# Editing a minibinder against RecX

The target is the bacterial regulatory protein RecX: MATDLYSRLMNYAFNALSRRALTEFEMRDKLLKRYAKIQGSSGSTSELSVDQDIIADVCSRLRELNLINDEKYLENFISTKTNLQAIGKFGVFNKLRGKGISKEIFDRVWESSDISESAILDRACEDFERKKGAINGSQKQKERLMRYLAARGLPPALIYKKIREGLQEE

The starting binder is: MEDAIDRVREKIKEADLDDSDERLLDNFVEFLEDHPEFYSDYYALFEPAFKKETDPEYILENLLEFAKAVMEDAQ

The two are predicted to dock like this:
Amino acid sequence: MATDLYSRLMNYAFNALSRRALTEFEMRDKLLKRYAKIQGSSGSTSELSVDQDIIADVCSRLRELNLINDEKYLENFISTKTNLQAIGKFGVFNKLRGKGISKEIFDRVWESSDISESAILDRACEDFERKKGAINGSQKQKERLMRYLAARGLPPALIYKKIREGLQEE
Amino acid sequence: MEDAIDRVREKIKEADLDDSDERLLDNFVEFLEDHPEFYSDYYALFEPAFKKETDPEYILENLLEFAKAVMEDAQ
């Protein structure tokens, strides 16, 4: 009885995780939807009848097996976004919307990652020149660069200082 | 000009700032009124964030850091 439902949810979780890494929030969401389908096929439906204890038990087991680890998920996510896509701290946090990552956990993992947003900004400037052409120092191009960098979630103060110091010195 | 200053004032209302941060933002608003050349820089840097309806705490933190940098340069 409980073993059957638990086993079905565990097997569902294993299949989902074989396709990609998931946060605990993403896994809980998938398990809730699967639970509702199982209960609907048995002729019982209610939003208030979801057994949160069995969902929590499945998630707890997945954590014990190291199949879900939000901090490791974050470390990889941050590394990919900053190193490969030149996205700043707040841009990375915005991309985690809907994944159930608290600002507290994000800030802790970010700080432990020892990331230089100045280095990210330099890479983003190189990306801009490659995609949009050489920067000629005009006020219009300065504003285009500022908008590009701000859209990538880089800090406005850092962008301001970079532009003031370098791209208009000619 | 009024729209960008109104956005700053709206973010101040959303936050329970300490007296030091509130004074900084008040001084920054006065600074922008007196220095229209920085107005376009402010708009270029913050328009993308305001357009995305990014978390108010994120916007406020960036406004405070930007205001500090600009006011330091004005000295």

All structures and effects on binding here are a prediction model's estimates, not measurements.

## 1. Position 66

In the binder's fourth helix, Phe66 rests against the target's Tyr160. What does leucine in place of Phe66 do? Predicted affinity is about the same, so the parent sequence stays. Leucine keeps Tyr160 and reaches the target's Pro156, suggesting that an aromatic ring is dispensable here.

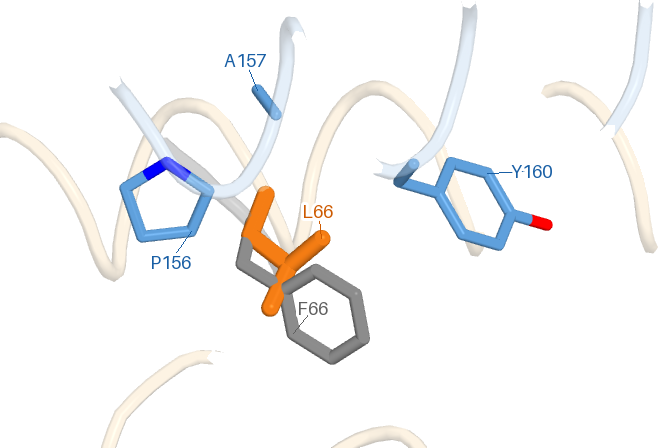
Leucine in place of Phe66 near Pro156, Ala157 and Tyr160, with the old side chain gray, the new one orange and target residues blue. Here and below, any dashes link polar atoms that lie close in one sampled model; the description keeps to bonds found in a majority of the models.

## 2. Position 69

Ala69, in the same helix, also touches the target's Tyr160. How about lysine in place of Ala69? Predicted affinity is far lower, and the mutant has no reliable binding pose. A long, charged side chain probably fits poorly where a methyl group sat.

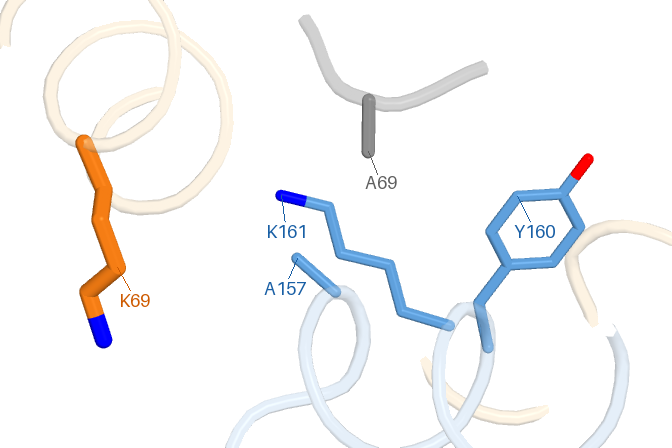
Lysine in place of Ala69, overlaid on the parent's pose, near the target's Ala157, Tyr160 and Lys161.

## 3. Position 66

What if tryptophan in place of Phe66 faces the target's Tyr160? Predicted affinity hardly moves, and the edit is not kept. The larger ring meets the target's Ala157 and Tyr160, and binder Glu57 pairs with target Lys103, without evident net benefit.

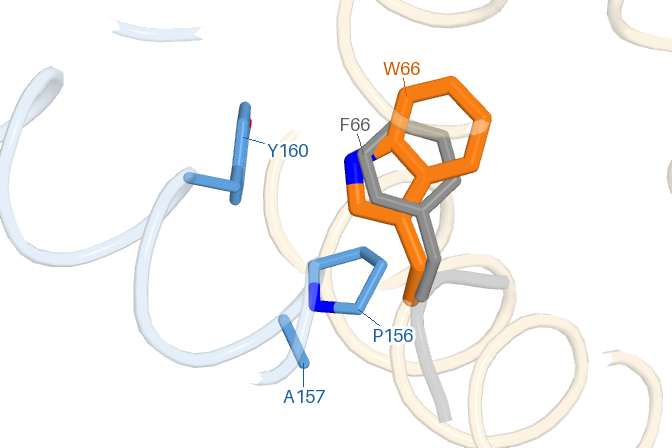
Tryptophan in place of Phe66, with the target's Pro156, Ala157 and Tyr160.

## 4. Positions 38, 52, 54 and 58

This mutant has aspartate in place of Phe38, methionine in place of Lys52, glutamine in place of Thr54 and isoleucine in place of Tyr58. On the target, Phe38 (third helix) contacts Tyr160, Lys52 hydrogen-bonds to the Ala151 backbone, loop residue Thr54 grazes Asn94, and Tyr58 (fourth helix) meets Phe90. What follows?

The set is expected to hurt badly, and no dependable pose emerges. Losing aromatic packing may matter, but no edit can be singled out.

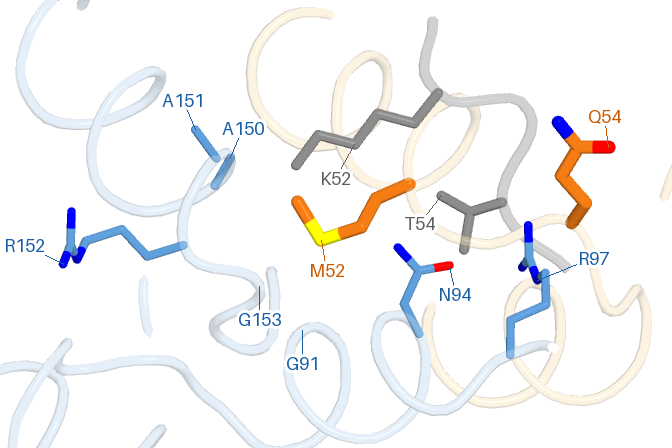
Methionine in place of Lys52 and glutamine in place of Thr54, near the target's Asn94, Arg97 and Ala151.

## 5. Positions 38, 61, 66 and 70

Phe38, Phe66 and Val70 all touch the target's Tyr160, while Glu61 forms a salt bridge with its Lys103. What about tyrosine in place of Phe38, arginine in place of Glu61, leucine in place of Phe66 and alanine in place of Val70?

Predicted affinity is much lower, with the binder's placement uncertain. Leu66 alone is tolerated, so suspicion falls on the others, perhaps charge repulsion at 61 or thinner packing at 70.

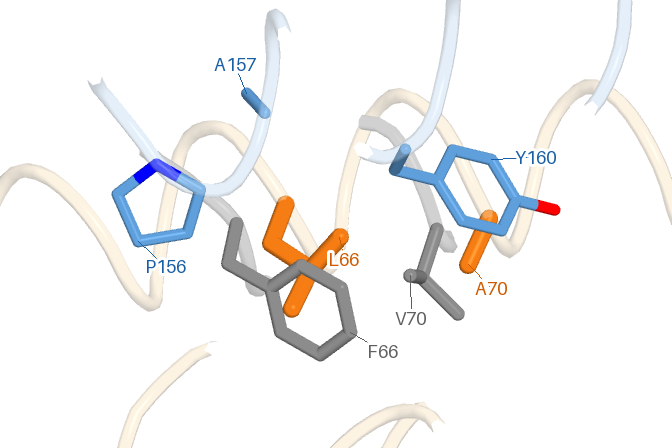
Leucine in place of Phe66 and alanine in place of Val70, near the target's Pro156, Ala157 and Tyr160.

## 6. Position 69

How does proline in place of Ala69 fare against the target's Tyr160? It is expected to hurt greatly, and the model cannot dock the mutant convincingly. Proline lacks the amide hydrogen that helices rely on, so it may distort this one.

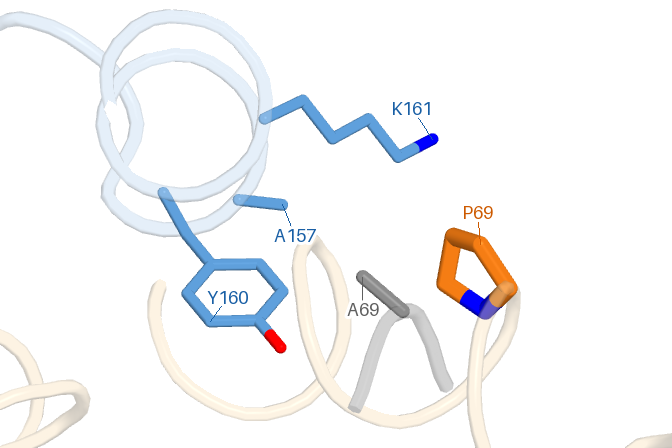
Proline in place of Ala69, overlaid on the parent's pose, near the target's Ala157, Tyr160 and Lys161.

## 7. Position 66

What does isoleucine in place of Phe66 do beside the target's Tyr160? Predicted affinity is far lower, with no trustworthy pose. Since leucine and tryptophan both pass in this parent sequence, size is an unlikely cause. Isoleucine branches next to the backbone, which may crowd the helix.

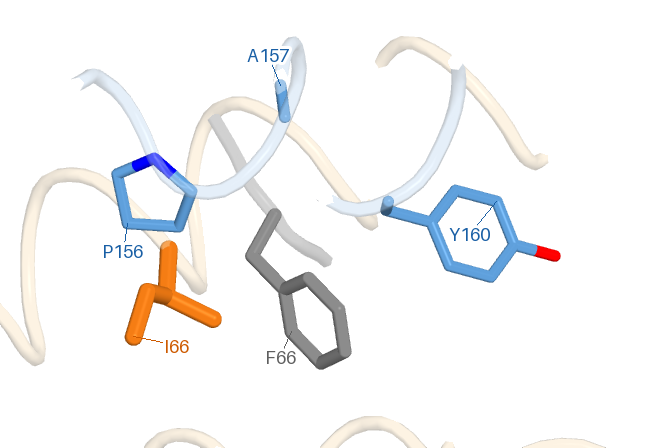
Isoleucine in place of Phe66, with the target's Pro156, Ala157 and Tyr160.

## 8. Positions 43, 45, 47 and 66

In the third helix, Tyr43 brushes the target's Arg147, Glu47 pairs with that arginine, and Leu45 nestles against its Met146, Pro156 and Ile159. Phe66 touches its Tyr160. What comes of arginine in place of Tyr43, arginine in place of Leu45, methionine in place of Glu47 and tyrosine in place of Phe66?

The mutant has much lower predicted affinity and no settled pose. A charge in the hydrophobic site at 45 is a plausible cause, though untested alone.

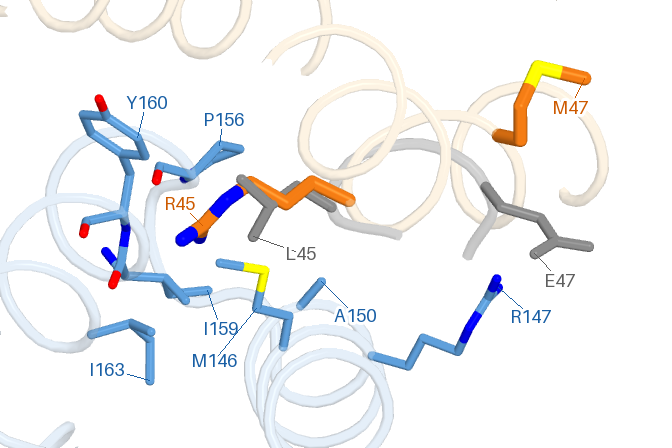
Arginine in place of Leu45 and methionine in place of Glu47, overlaid on the parent's pose, near the target's Met146, Arg147 and Ile159.

## 9. Position 47

How much does the salt bridge to the target's Arg147 matter? With glycine in place of Glu47, predicted affinity is essentially unchanged, and the parent sequence stands. Glycine makes no lasting target contact, so the bridge probably contributes little, as is common for ion pairs exposed to water.

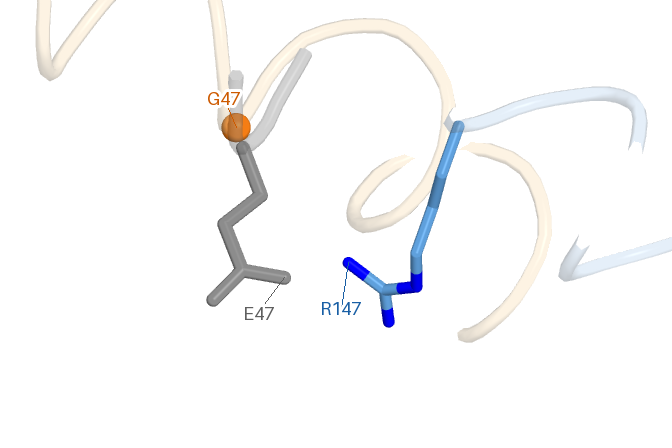
Glycine in place of Glu47, with the target's Arg147.

## 10. Position 45

What does phenylalanine in place of Leu45 do among the target's Met146, Pro156 and Ile159? Predicted affinity is lower. The ring keeps those neighbors and adds the target's Ala150, but binder Ser40 and Asp41 lose their polar links to target Glu143 and Lys142. The extra bulk may nudge the helix away.

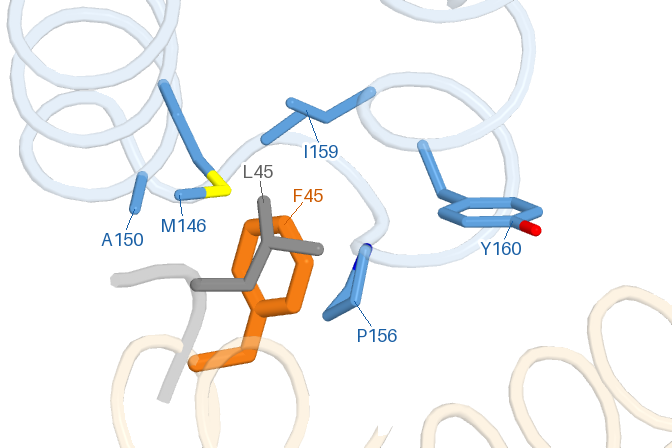
Phenylalanine in place of Leu45, with the target's Met146, Ala150, Pro156 and Ile159.

## 11. Positions 45 and 46

Leu45 shares the target's Pro156 with its neighbor Phe46. What happens with glutamine in place of Leu45 and serine in place of Phe46? The pair is expected to hurt severely, leaving no credible pose. Polar side chains presumably cover this oily patch poorly, though their individual effects are unknown.

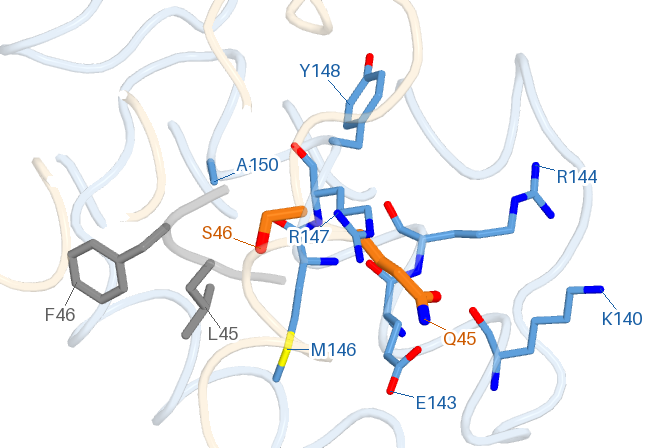
Glutamine in place of Leu45 and serine in place of Phe46, overlaid on the parent's pose, near the target's Met146, Arg147 and Ala150.

## 12. Position 41

Asp41, in the third helix, pairs with the target's Lys142 and touches its Met146. What does glutamate in place of Asp41 change? Predicted affinity is higher, and this mutant becomes the parent sequence.

The salt bridge survives, and binder Tyr42 now meets target Met146 and Tyr160, although Leu45 and Phe46 leave the target's Pro156. The longer side chain may let the helix settle differently while holding the ion pair.

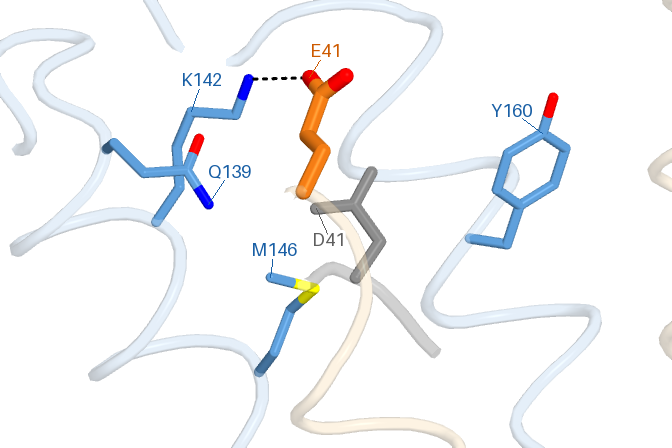
Glutamate in place of Asp41, with the target's Gln139, Lys142 and Met146.

## 13. Positions 19 and 69

Asp19, in the second helix, has no stable target contact, while Ala69 now touches the target's Tyr160 and Lys161. What about glutamate in place of Asp19 with isoleucine in place of Ala69?

Predicted affinity is far lower. Glu19 stays off the target and Ile69 keeps the same neighbors, but binder Phe38 loses target Tyr160. Crowding at 69 would fit the lysine result, though the edit is not isolated.

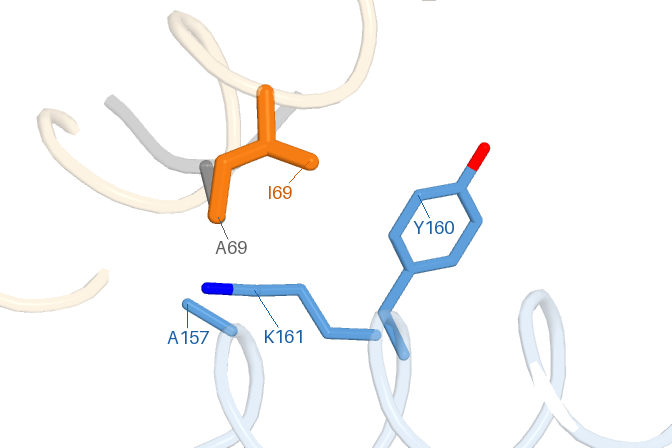
Isoleucine in place of Ala69, with the target's Ala157, Tyr160 and Lys161.

## 14. Position 66

With Glu41 present, Phe66 contacts the target's Pro156 and Tyr160. How does tryptophan in place of Phe66 fare now? It is expected to hurt substantially. Tryptophan trades Pro156 for Ala157 and the pose shifts: binder Phe38 and Tyr42 leave Tyr160, and Glu41 approaches the target's like-charged Glu143. Bulk tolerated earlier apparently conflicts with this arrangement.

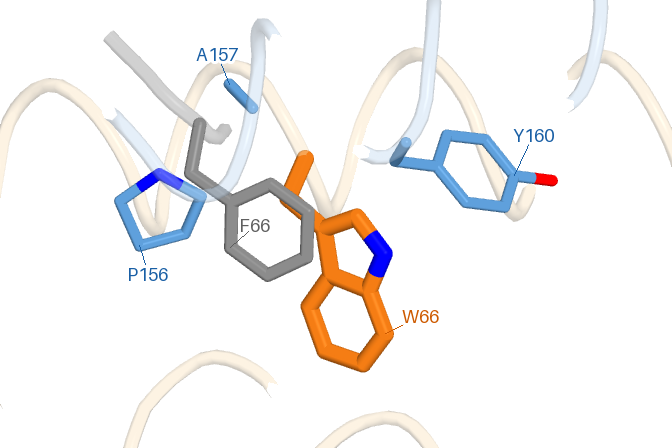
Tryptophan in place of Phe66 in the Glu41 background, near the target's Pro156, Ala157 and Tyr160.

## 15. Positions 49, 52, 60 and 66

Ala49 and Lys52 (third helix) and Leu60 (fourth) have no persistent target contacts in this parent sequence, while Phe66 touches the target's Pro156 and Tyr160. What follows from methionine in place of Ala49, asparagine in place of Lys52, isoleucine in place of Leu60 and leucine in place of Phe66?

Together they are expected to help, and all are carried forward. On the target, Met49 reaches Phe90 and Pro156, Asn52 makes a backbone hydrogen bond to Arg97, and Leu66 adds Ala157. Ile60 remains uninvolved. Broader hydrophobic coverage may explain the gain, but the credit cannot be divided.

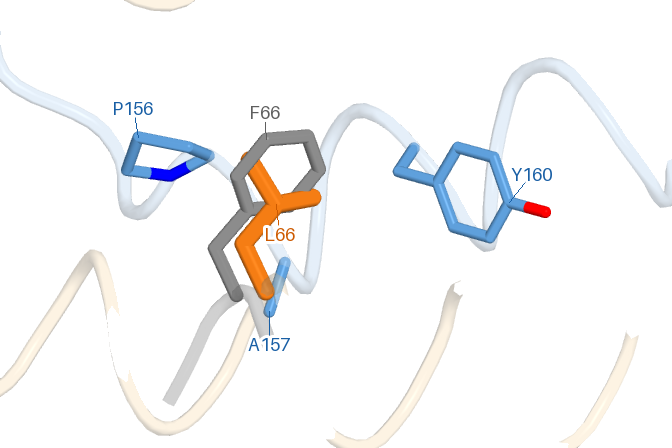
Leucine in place of Phe66, with the target's Pro156, Ala157 and Tyr160.

## 16. Positions 44 and 53

Ala44, in the third helix, only skims the target's Met146, Arg147 and Ala150, and loop residue Glu53 makes a backbone hydrogen bond to its Arg97. What about leucine in place of Ala44 with lysine in place of Glu53?

Predicted affinity is higher, and both edits are kept. Leu44 lies against the target's Glu143 and Arg147, perhaps covering their nonpolar stems, while Lys53 preserves the backbone bond. Either edit could be responsible.

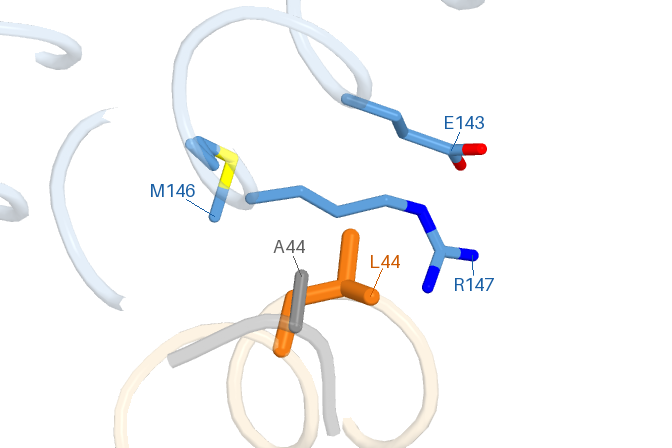
Leucine in place of Ala44, with the target's Glu143, Met146 and Arg147.

## What RecX asks of a binder

The best design, with far higher predicted affinity than the start, carries Glu41, Leu44, Met49, Asn52, Lys53, Ile60 and Leu66: MEDAIDRVREKIKEADLDDSDERLLDNFVEFLEDHPEFYSEYYLLFEPMFKNKTDPEYIIENLLELAKAVMEDAQ

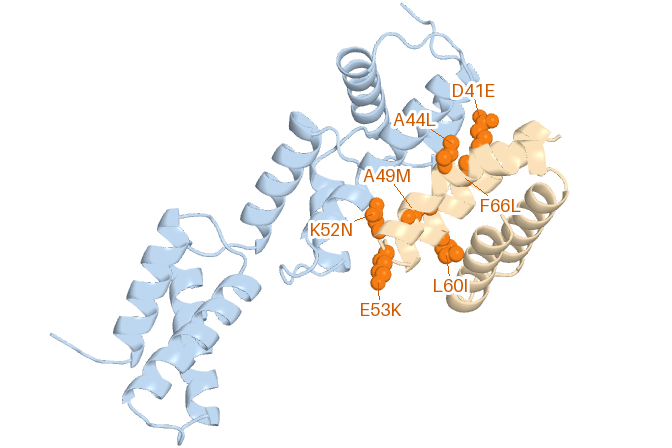
The final complex, with the target pale blue, the binder pale orange and side chains that differ from the start as orange spheres.

The predictions favor close hydrophobic packing. Binder Tyr42, Leu45, Leu66, Ala69 and Val70 gather around the target's Tyr160, with Leu45 also covering its Met146 and Ile159. Met49 spans the target's Phe90 and Pro156, Tyr58 lies against its Phe90, Phe93 and Phe106, and Leu44 rests on its Glu143 and Arg147.

Acidic side chains suit the surrounding basic residues: binder Glu41, Glu57 and Asp73 pair with target Lys142, Lys103 and Arg164, respectively, while the acid at 47 appears optional.

The predictions favor keeping alanine at 69, leucine at 45, and leucine or phenylalanine at 66. They argue against lysine, proline and probably isoleucine at 69, phenylalanine and probably polar residues at 45, isoleucine at 66, and tryptophan at 66 once Glu41 is present.